# A helical minibinder against a DUF5319 protein

The surface covered by this binder lay mainly along a helix near the C-terminus of the target, a DUF5319 domain-containing protein from Umezawaea. That helix mixed glycines with aromatic, aliphatic and charged residues, and it was flanked by another helix, a loop and short strands.

Target sequence: MAEPEEDHEHPELGDEERAELVGDLSDLAVYQALLEPGGVRGIVVDCGECEEPHFHDWALLRASLEQLLHDGRMRPHEPAYDPDPSSYVTWEYCRGYADGVTASEEAR

The binder was an 86-residue miniprotein with three helices.

Starting binder sequence: MRQYLANLRRLQKFAREPGVSSPAYQKQMIRESNEAYEEYRAEKRRIRNSGLSEEEKRRRIQAAYDEFYAKVLNSFKRLLAEAQAQ

Predicted structure:
């Protein structure tokens, strides 16, 4: 009896993809903790094909990424209900906010 | 993971200092980052619609992304320094 442990299907994440996703979940937790108290409700992402913004509340985005990590498949996610665009920021905004705070603290 | 949580708590405490937490600082920061983002989106579209090879498109889009992030980070550094100098 020989069951192949490895095959050619690709719905599952590879090691590098898993590591990136774990890092994203860790970063997302930091960004939410830093920004949610100030009124930011989540992250806006461009849809690659339709080029429309998609607004993701913190908890829903985290749940979607966690699902992807566990199942290897992105579940359909719901955009935020009736989003106020001014309450959402890009991932790069979040990264710059956290990096800027870190750089300022290290200069002290 | 434990170091990560300790760093998070330090960042949260520092980010709540009066200058950093001010509504005016946050609004200006969001405005500047959104402007940089729209510039990046426009440049990415221009590159995608060009006649460049796919490899050159990838390189130029990466450079545009790097420039966008540098603008965001420089805005944070400048505005944070201004808030702390008050």
């Amino acid at each position: 009896m020989a069951e192949p442990e490895e095959d050619h299907e690709h719905p599952e994440l590879g090691d590098e993809e898993r590591a990136e996703l774990v890092g994203d979940l860790s970063d997302l937790a930091v960004y939410q903790a830093l920004l949610e108290p100030g009124g930011v409700r989540g992250i806006v992402v461009d849809c690659g094909e339709c080029e429309e913004p998609h607004f993701h509340d913190w908890a829903l985005l985290r749940a979607s990424l966690e699902q992807l990590l566990h199942d290897g498949r992105m579940r359909p996610h719901e955009p935020a209900y009736d989003p106020d665009p001014s309450s959402y920021v890009t991932w790069e905004y979040c990264r710059g906010y956290a990096d800027g705070v870190t750089a300022s603290e290290e200069a002290r | 993971m434990r170091q990560y949580l300790a760093n998070l708590r330090r960042l949260q405490k520092f980010a709540r200092e009066p200058g950093v937490s001010s509504p005016a600082y946050q609004k200006q920061m969001i405005r500047e980052s959104n402007e940089a983002y729209e510039e990046y989106r426009a440049e990415k579209r221009r590159i995608r619609n060009s006649g460049l090879s796919e490899e050159e498109k990838r390189r130029r889009i990466q450079a545009a992304y790097d420039e966008f992030y540098a603008k965001v980070l420089n805005s944070f550094k400048r505005l944070l320094a201004e808030a702390q100098a008050q």

All structures, and all verdicts on whether binding rose, fell or held steady, were computed rather than measured. In each trial a script made one or more replacements in the parent sequence, meaning the best-ranked binder up to that point.

## The binder's second and third helices

Trial 1 made the replacement Tyr37Leu in the second helix. The starting binder could not be placed reliably on the target, so the tyrosine had no assignable partners. The prediction was a probable impairment of binding. The variant could not be placed either, leaving no contacts to explain the result, and Tyr37 stayed.

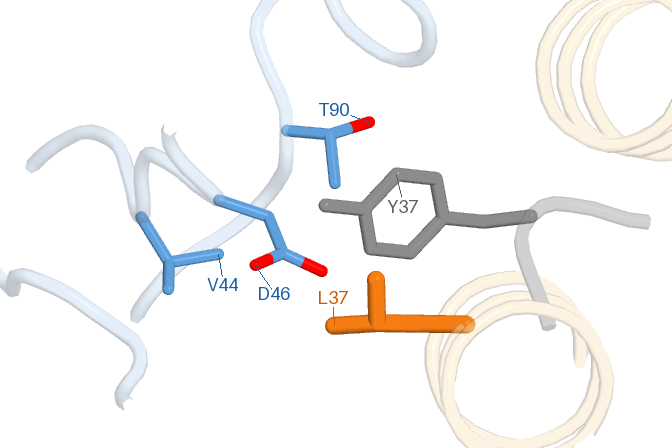
Tyr37Leu, with the old side chain in gray, the new one in orange, and target residues Val44, Asp46 and Thr90 in blue. Throughout, dashed lines are the polar contacts of just the one model drawn; the discussion ignores those that don't recur across predictions.

Trial 2 combined Gln26Met, Arg41Tyr and Arg48Lys in the second helix with Phe76Arg in the third, all at positions with unknown contacts. Introducing them was predicted to lower binding. The binder's position remained uncertain, no single replacement could be blamed, and none was kept.

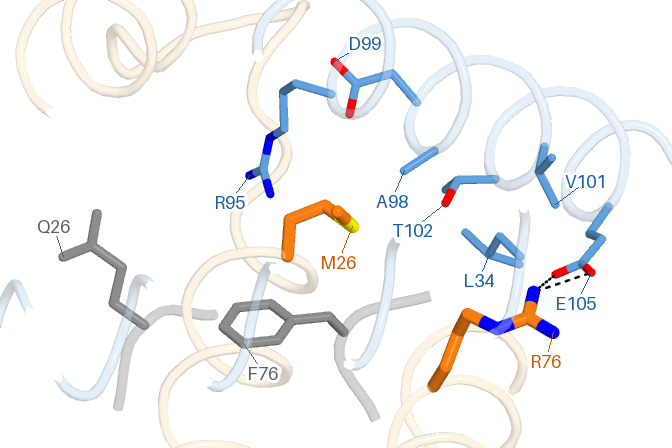
Phe76Arg and Gln26Met, with the old binder laid onto the new pose, near target residues including Leu34, Arg95, Asp99 and Val101.

Trial 3 made Leu73His in the third helix, where the leucine's partners were likewise undefined. The expected effect on affinity was detrimental. Histidine is more polar than leucine, but without a dependable model of the complex the cause stayed open.

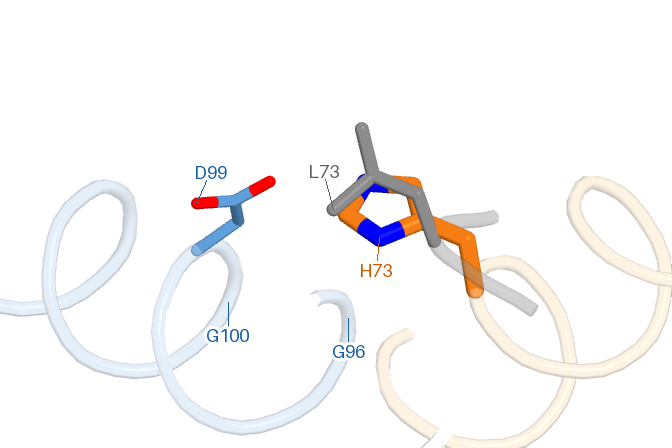
Leu73His beside target residues Gly96, Asp99 and Gly100.

Trial 4 changed the same leucine to a shorter, branched residue with Leu73Val. Modelling indicated a probable impairment. Again there was no trustworthy arrangement to interpret, and the starting binder remained the parent sequence.

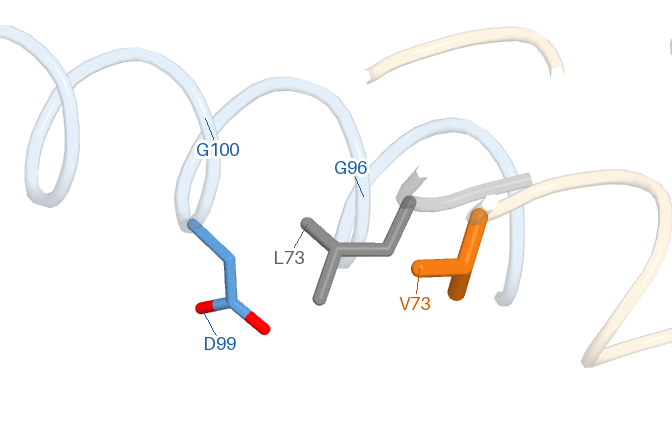
Leu73Val beside target residues Gly96, Asp99 and Gly100.

Trial 5 made Leu80Phe, two turns farther along the third helix, at another leucine with no established contacts. Introducing it was predicted to raise binding greatly. The binder now took a well-defined position, with Phe80 against the target's Tyr97, Gly100, Val101 and Ser104. Glycine leaves a shallow hollow on a helix, and the broad ring plausibly filled it well enough to settle a marginal interface. This variant became the parent sequence.

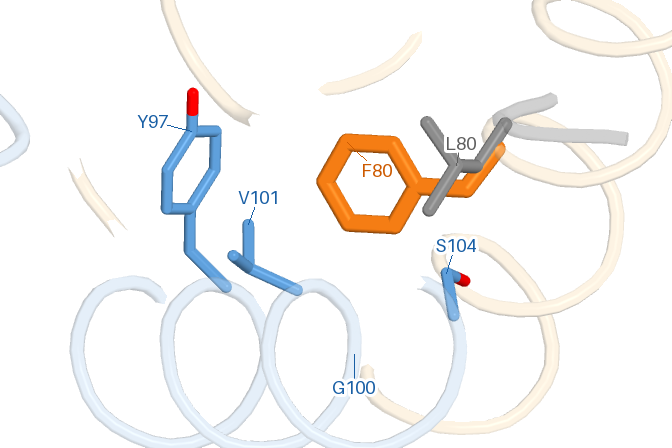
Leu80Phe among target residues Tyr97, Gly100, Val101 and Ser104.

## The target's C-terminal helix and its flanks

Trial 6 made Glu17Lys in the loop after the binder's first helix, where the glutamate formed a salt bridge with the target's Arg108. The computed effect on affinity was beneficial. Lys17 found no lasting partner, and the binder's Phe14 also lost its contact with that arginine, so the contacts did not explain the gain. One possibility was that shedding a negative charge suited a target that is acidic overall. Lys17 was carried forward.

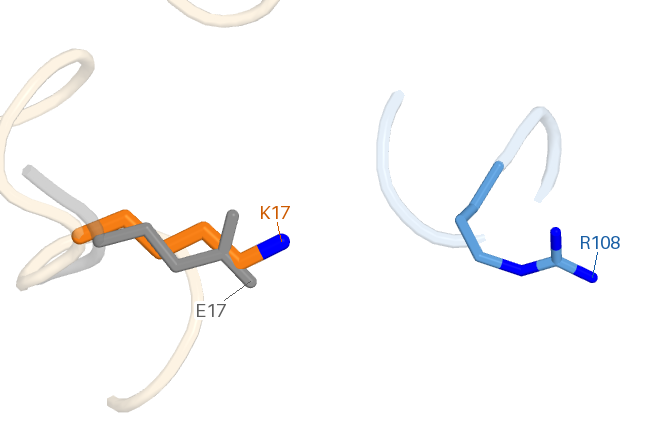
Glu17Lys with the target's Arg108.

Trial 7 combined Arg2Glu and Ala15Met in the first helix with Val72Phe and Leu73Ala in the third. Arg2 had no consistent partner, Ala15 rested on the target's Tyr97, Val72 grazed its Glu92, Tyr93 and Gly96, and Leu73 lay against its Asp99. The prediction was a severe impairment, and the binder no longer had a reliable placement. Larger side chains at 15 and 72 may have crowded the target helix while alanine at 73 gave up packing, but these effects were not separated. The set was dropped.

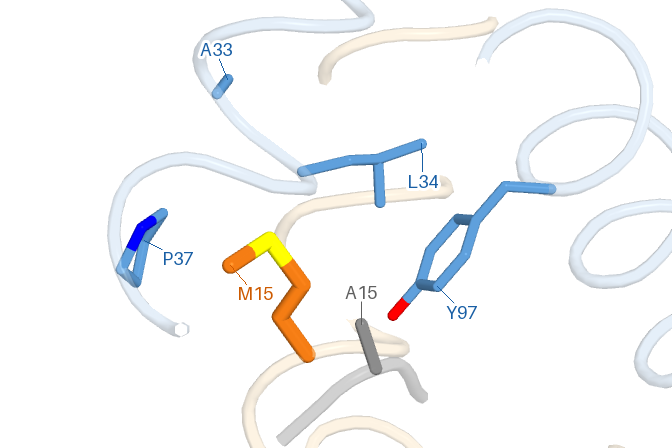
Ala15Met near target residues Ala33, Leu34, Pro37 and Tyr97.

Trial 8 made Phe80Leu, replacing the ring that covered the target's Tyr97, Gly100 and Val101. Introducing leucine was expected to lower binding sharply. The complex became ill-defined, suggesting that this parent sequence depended on the ring's packing to stay seated. Phe80 was retained.

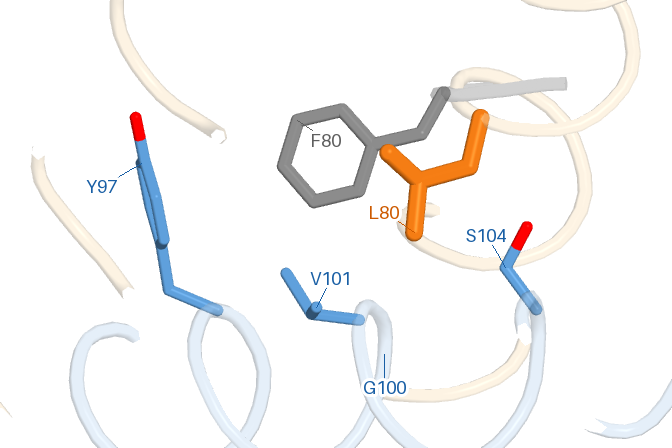
Phe80Leu among target residues Tyr97, Gly100, Val101 and Ser104.

## Around the target's Asp46 and Glu92

Trial 9 made Arg41Leu and Arg48Val in the second helix and Tyr65Thr and Phe68Asp in the third. Arg41 formed a salt bridge with the target's Asp46, and Arg48 brushed its Gly48. Both aromatic residues lay against the target's Glu92, to which Tyr65 also made a hydrogen bond. The predicted effect on affinity was strongly detrimental, and no dependable arrangement emerged. Removing two positive charges and adding a carboxylate probably suited this acidic patch poorly, although each replacement's share was unknown. None was kept.

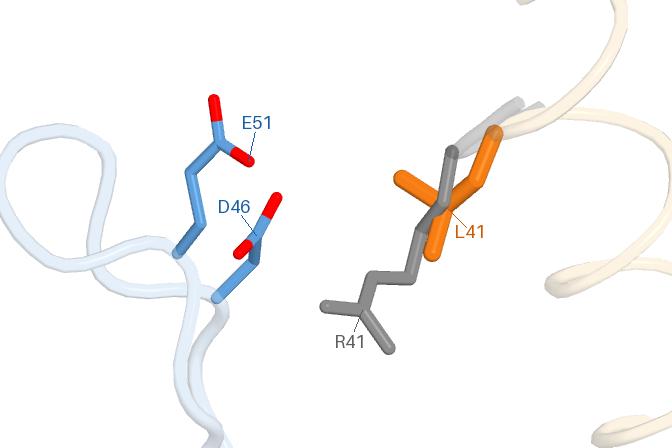
Arg41Leu with target residues Asp46 and Glu51.

Trial 10 spanned all three helices with Leu8Met, Met29Val, Arg41Asn and Tyr65His. Leu8 nestled among the target's Val30, Ala33 and Leu34, and Met29 lay across its Tyr93 and Tyr97. Arg41 and Tyr65 engaged the target's Asp46 and Glu92, respectively. Modelling pointed to a large impairment.

The binder shifted, Met8 held no steady contact, and its Tyr4 left the target's Val30. Val29 reached only Tyr93 of the two target tyrosines, and Asn41 scarcely met the target's Asp46, although His65 kept the hydrogen bond and packing with its Glu92. The combined loss of nonpolar packing and a salt bridge was the likely cause, and the parent sequence stood.

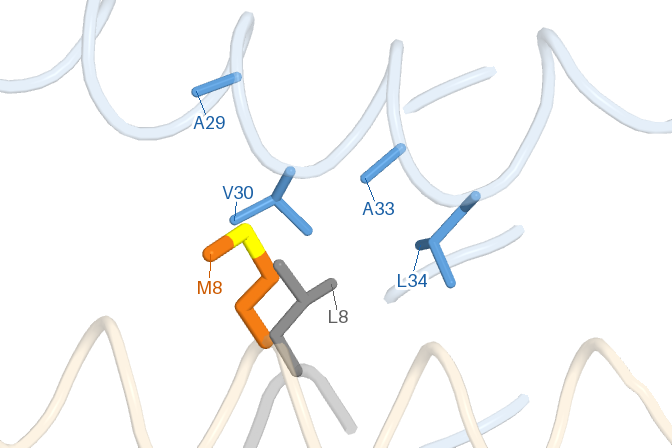
Leu8Met near target residues Ala29, Val30, Ala33 and Leu34.

## From the target's Thr90 loop to Glu105

Trial 11 combined Ile30Phe in the second helix with Phe68Tyr, Phe80Leu and Gln84Ala in the third. Ile30 touched the target's Tyr93, Phe68 its Glu92, and Phe80 its Tyr97, Gly100 and Val101, while Gln84 skimmed its Ser104. Introducing the four was predicted to raise binding, and all entered the parent sequence.

Phe30 now lay on the target's Ser86 and Val89. Tyr68 kept the packing on the target's Glu92 and added a hydrogen bond to its Thr90. Leu80 covered the target's Gly100 and Val101, and Ala84 had no persistent partner. Since Phe80Leu alone had been very costly in trial 8, the accompanying replacements evidently compensated, perhaps through the new hold on the target's loop. None could be credited individually, but the comparison showed that a residue's worth can depend on the rest of the interface.

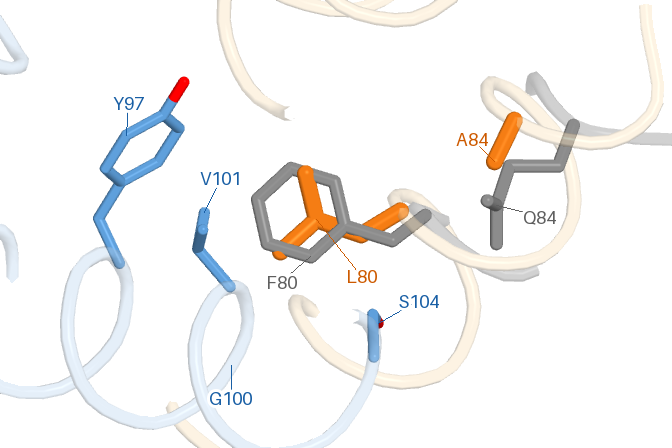
Phe80Leu and Gln84Ala with target residues Tyr97, Gly100, Val101 and Ser104.

Trial 12 made Tyr37Leu in this new background, where the tyrosine hydrogen-bonded to the target's Asp46 and leaned on its Thr90. Essentially no effect on affinity was expected. Leu37 lost the hydrogen bond and only grazed the threonine. A hydrogen bond at a surface can be worth little because water offers substitutes, and neighbouring contacts may have supplied support that was lacking in trial 1. Tyr37 stayed.

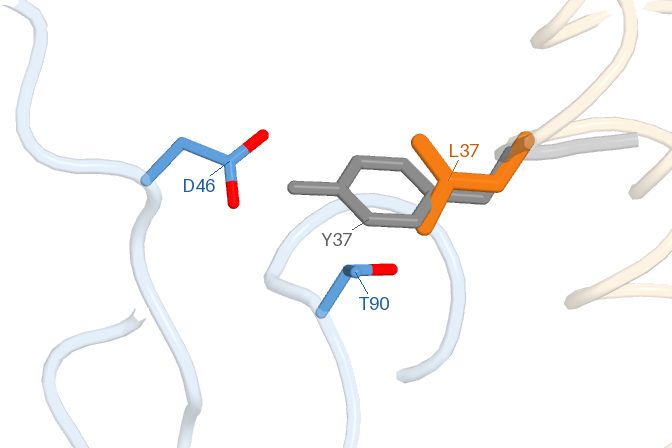
Tyr37Leu with target residues Asp46 and Thr90.

Trial 13 joined Tyr4Asn and Phe14Met in the first helix to Tyr37Leu and Tyr68Phe. Tyr4 rested on the target's Val30 and Phe14 on its Val101, Ser104 and Glu105, while Tyr37 and Tyr68 hydrogen-bonded to its Asp46 and Thr90, respectively. The computed verdict was a large impairment, and the set was discarded.

Asn4 made only glancing contact with the target's Ser26 and Val30, and Met14 kept its Val101 and Glu105 but missed its Ser104. Leu37 and Phe68 lacked the two hydrogen bonds. Because Tyr37Leu alone had been tolerated, the cost probably came from the other replacements or from several losses accumulating.

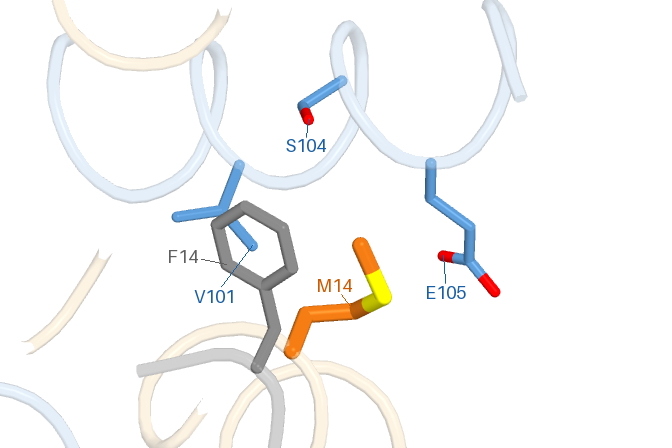
Phe14Met with target residues Val101, Ser104 and Glu105.

Trial 14 made Leu73Phe, where the leucine lay against the target's Asp99. Introducing it was predicted to leave binding about intact. Phe73 kept that contact and extended to the target's Gly100, but Leu73 was retained. Together with the earlier histidine and valine variants, this suggested a preference for a nonpolar side chain of sufficient reach, with no reward for further bulk.

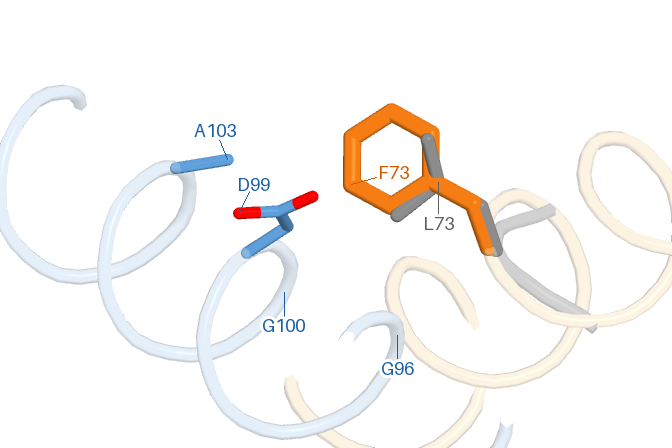
Leu73Phe beside target residues Gly96, Asp99, Gly100 and Ala103.

Trial 15 combined Leu11Ala in the first helix and Ser21Gly in the following loop with Tyr37Leu and Tyr68Phe. Leu11 sat against the target's Val101 and Thr102, Ser21 had no regular partner, and the tyrosines hydrogen-bonded to the target's Asp46 and Thr90. The modelled effect on affinity was strongly detrimental, so the parent sequence stood.

Ala11 only brushed the target's Val30, Ala33 and Leu34, Gly21 grazed its Tyr97, and both hydrogen bonds disappeared. Elsewhere in the binder, Phe30 left the target's Ser86 and Val89 and Ser33 left its Tyr93, although Leu80 gained contact with its Tyr97. Shrinking a nonpolar side chain while removing polar links may have loosened the interface well beyond the replaced positions.

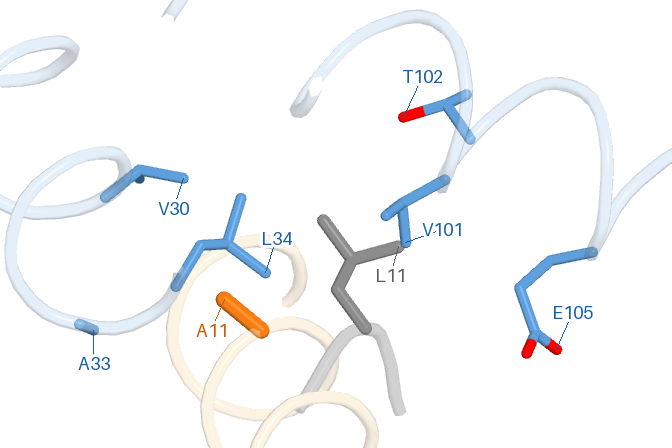
Leu11Ala among target residues Val30, Ala33, Leu34, Val101, Thr102 and Glu105.

## Around the target's Tyr97 and Arg108

Trial 16 made Phe76Tyr in the third helix, where the ring lay over the target's Gly96 and against its Tyr93 and Tyr97. The prediction was a severe impairment, and the variant could not be positioned with confidence. Tyrosine adds only a hydroxyl, so the likely explanation was a snug site with neither room nor a hydrogen-bond partner for it. At binder position 68, by contrast, the same group had found a partner. Phe76 stayed.

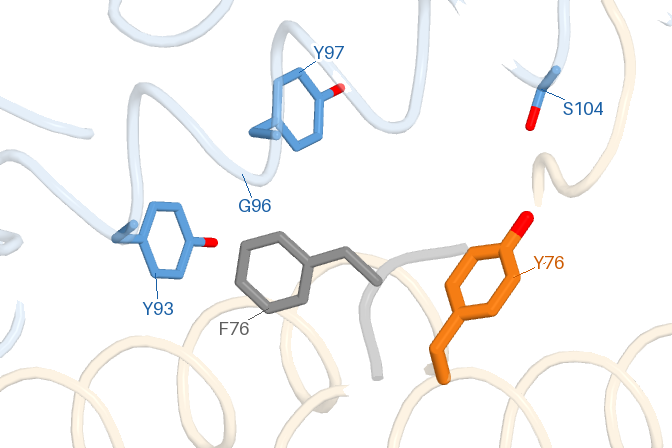
Phe76Tyr, with the variant laid onto the earlier design's pose, among target residues Tyr93, Gly96, Tyr97 and Ser104.

Trial 17 made Lys17Gln at the loop lysine, which had no stable contact with the target. Introducing glutamine was expected to leave binding much as it was. Gln17 lightly touched the target's Arg108 and was not adopted. The result suggested that the gain in trial 6 owed more to losing glutamate than to acquiring a positive charge.

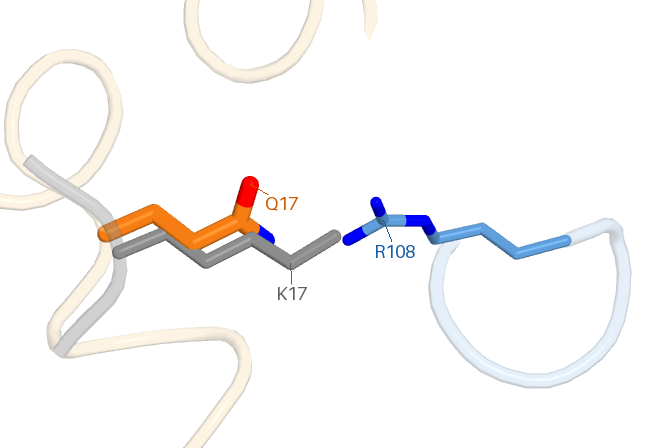
Lys17Gln with the target's Arg108.

Trial 18 made Val20Ala in the same loop, where the valine just reached the target's Tyr97. The predicted effect on affinity was strongly detrimental. Ala20 made the same faint contact, and the binder's Leu8 lost its packing against the target's Ala33, which hardly explained so large a change. Valine may have braced the loop and so helped position the first helix. Val20 was kept.

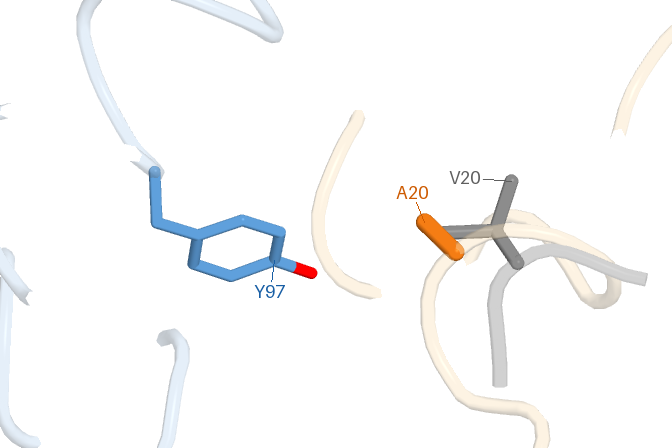
Val20Ala with the target's Tyr97.

## The interface as a whole

The best-ranked variant in the series came from trial 11 and was predicted to bind far better than the start. It carried Glu17Lys, Ile30Phe, Phe68Tyr and Gln84Ala, with position 80 back at leucine.

Final binder sequence: MRQYLANLRRLQKFARKPGVSSPAYQKQMFRESNEAYEEYRAEKRRIRNSGLSEEEKRRRIQAAYDEYYAKVLNSFKRLLAEAAAQ

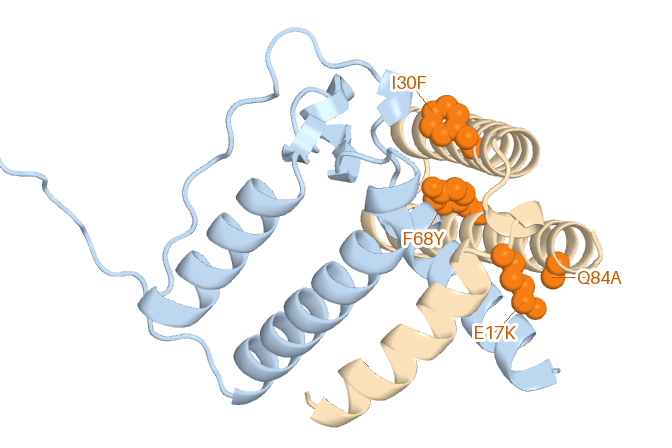
The whole final complex, with the target in pale blue, the binder in pale orange, and side chains that differ from the start as orange spheres.

The predictions favored a binder that covered the target's C-terminal helix with nonpolar side chains. At the centre, the binder's Phe76 lay over the target's Gly96, with Met29 alongside on the target's Tyr93 and Tyr97. The binder's Leu11, Phe14 and Leu80 surrounded the target's Val101, while Tyr4 and Leu8 extended the cover to the target helix bearing Val30. Binder position 73 accepted leucine or phenylalanine. Position 80 did much better with phenylalanine in the earlier backgrounds, and leucine sufficed in the set that included Phe30 and Tyr68.

Toward the target's loop and acidic patch, the favored design used aromatic rings, hydrogen-bond donors and a positive charge. The binder's Phe30 met the target's Val89, and Arg41 paired with its Asp46. The binder's Tyr65, Tyr68 and Tyr69 hydrogen-bonded to the target's Glu92, Thr90 and Asp99, respectively. These roles rested on modelled contacts and grouped replacements, so their individual weights were uncertain, and the nearby hydrogen bond from binder Tyr37 appeared dispensable on its own in the final design.

The predictions argued against a hydroxyl on the binder's ring at 76, glutamate at 17, alanine at 20 and, in the starting background, histidine or valine at 73. They also disfavored giving up several packing and polar contacts at once.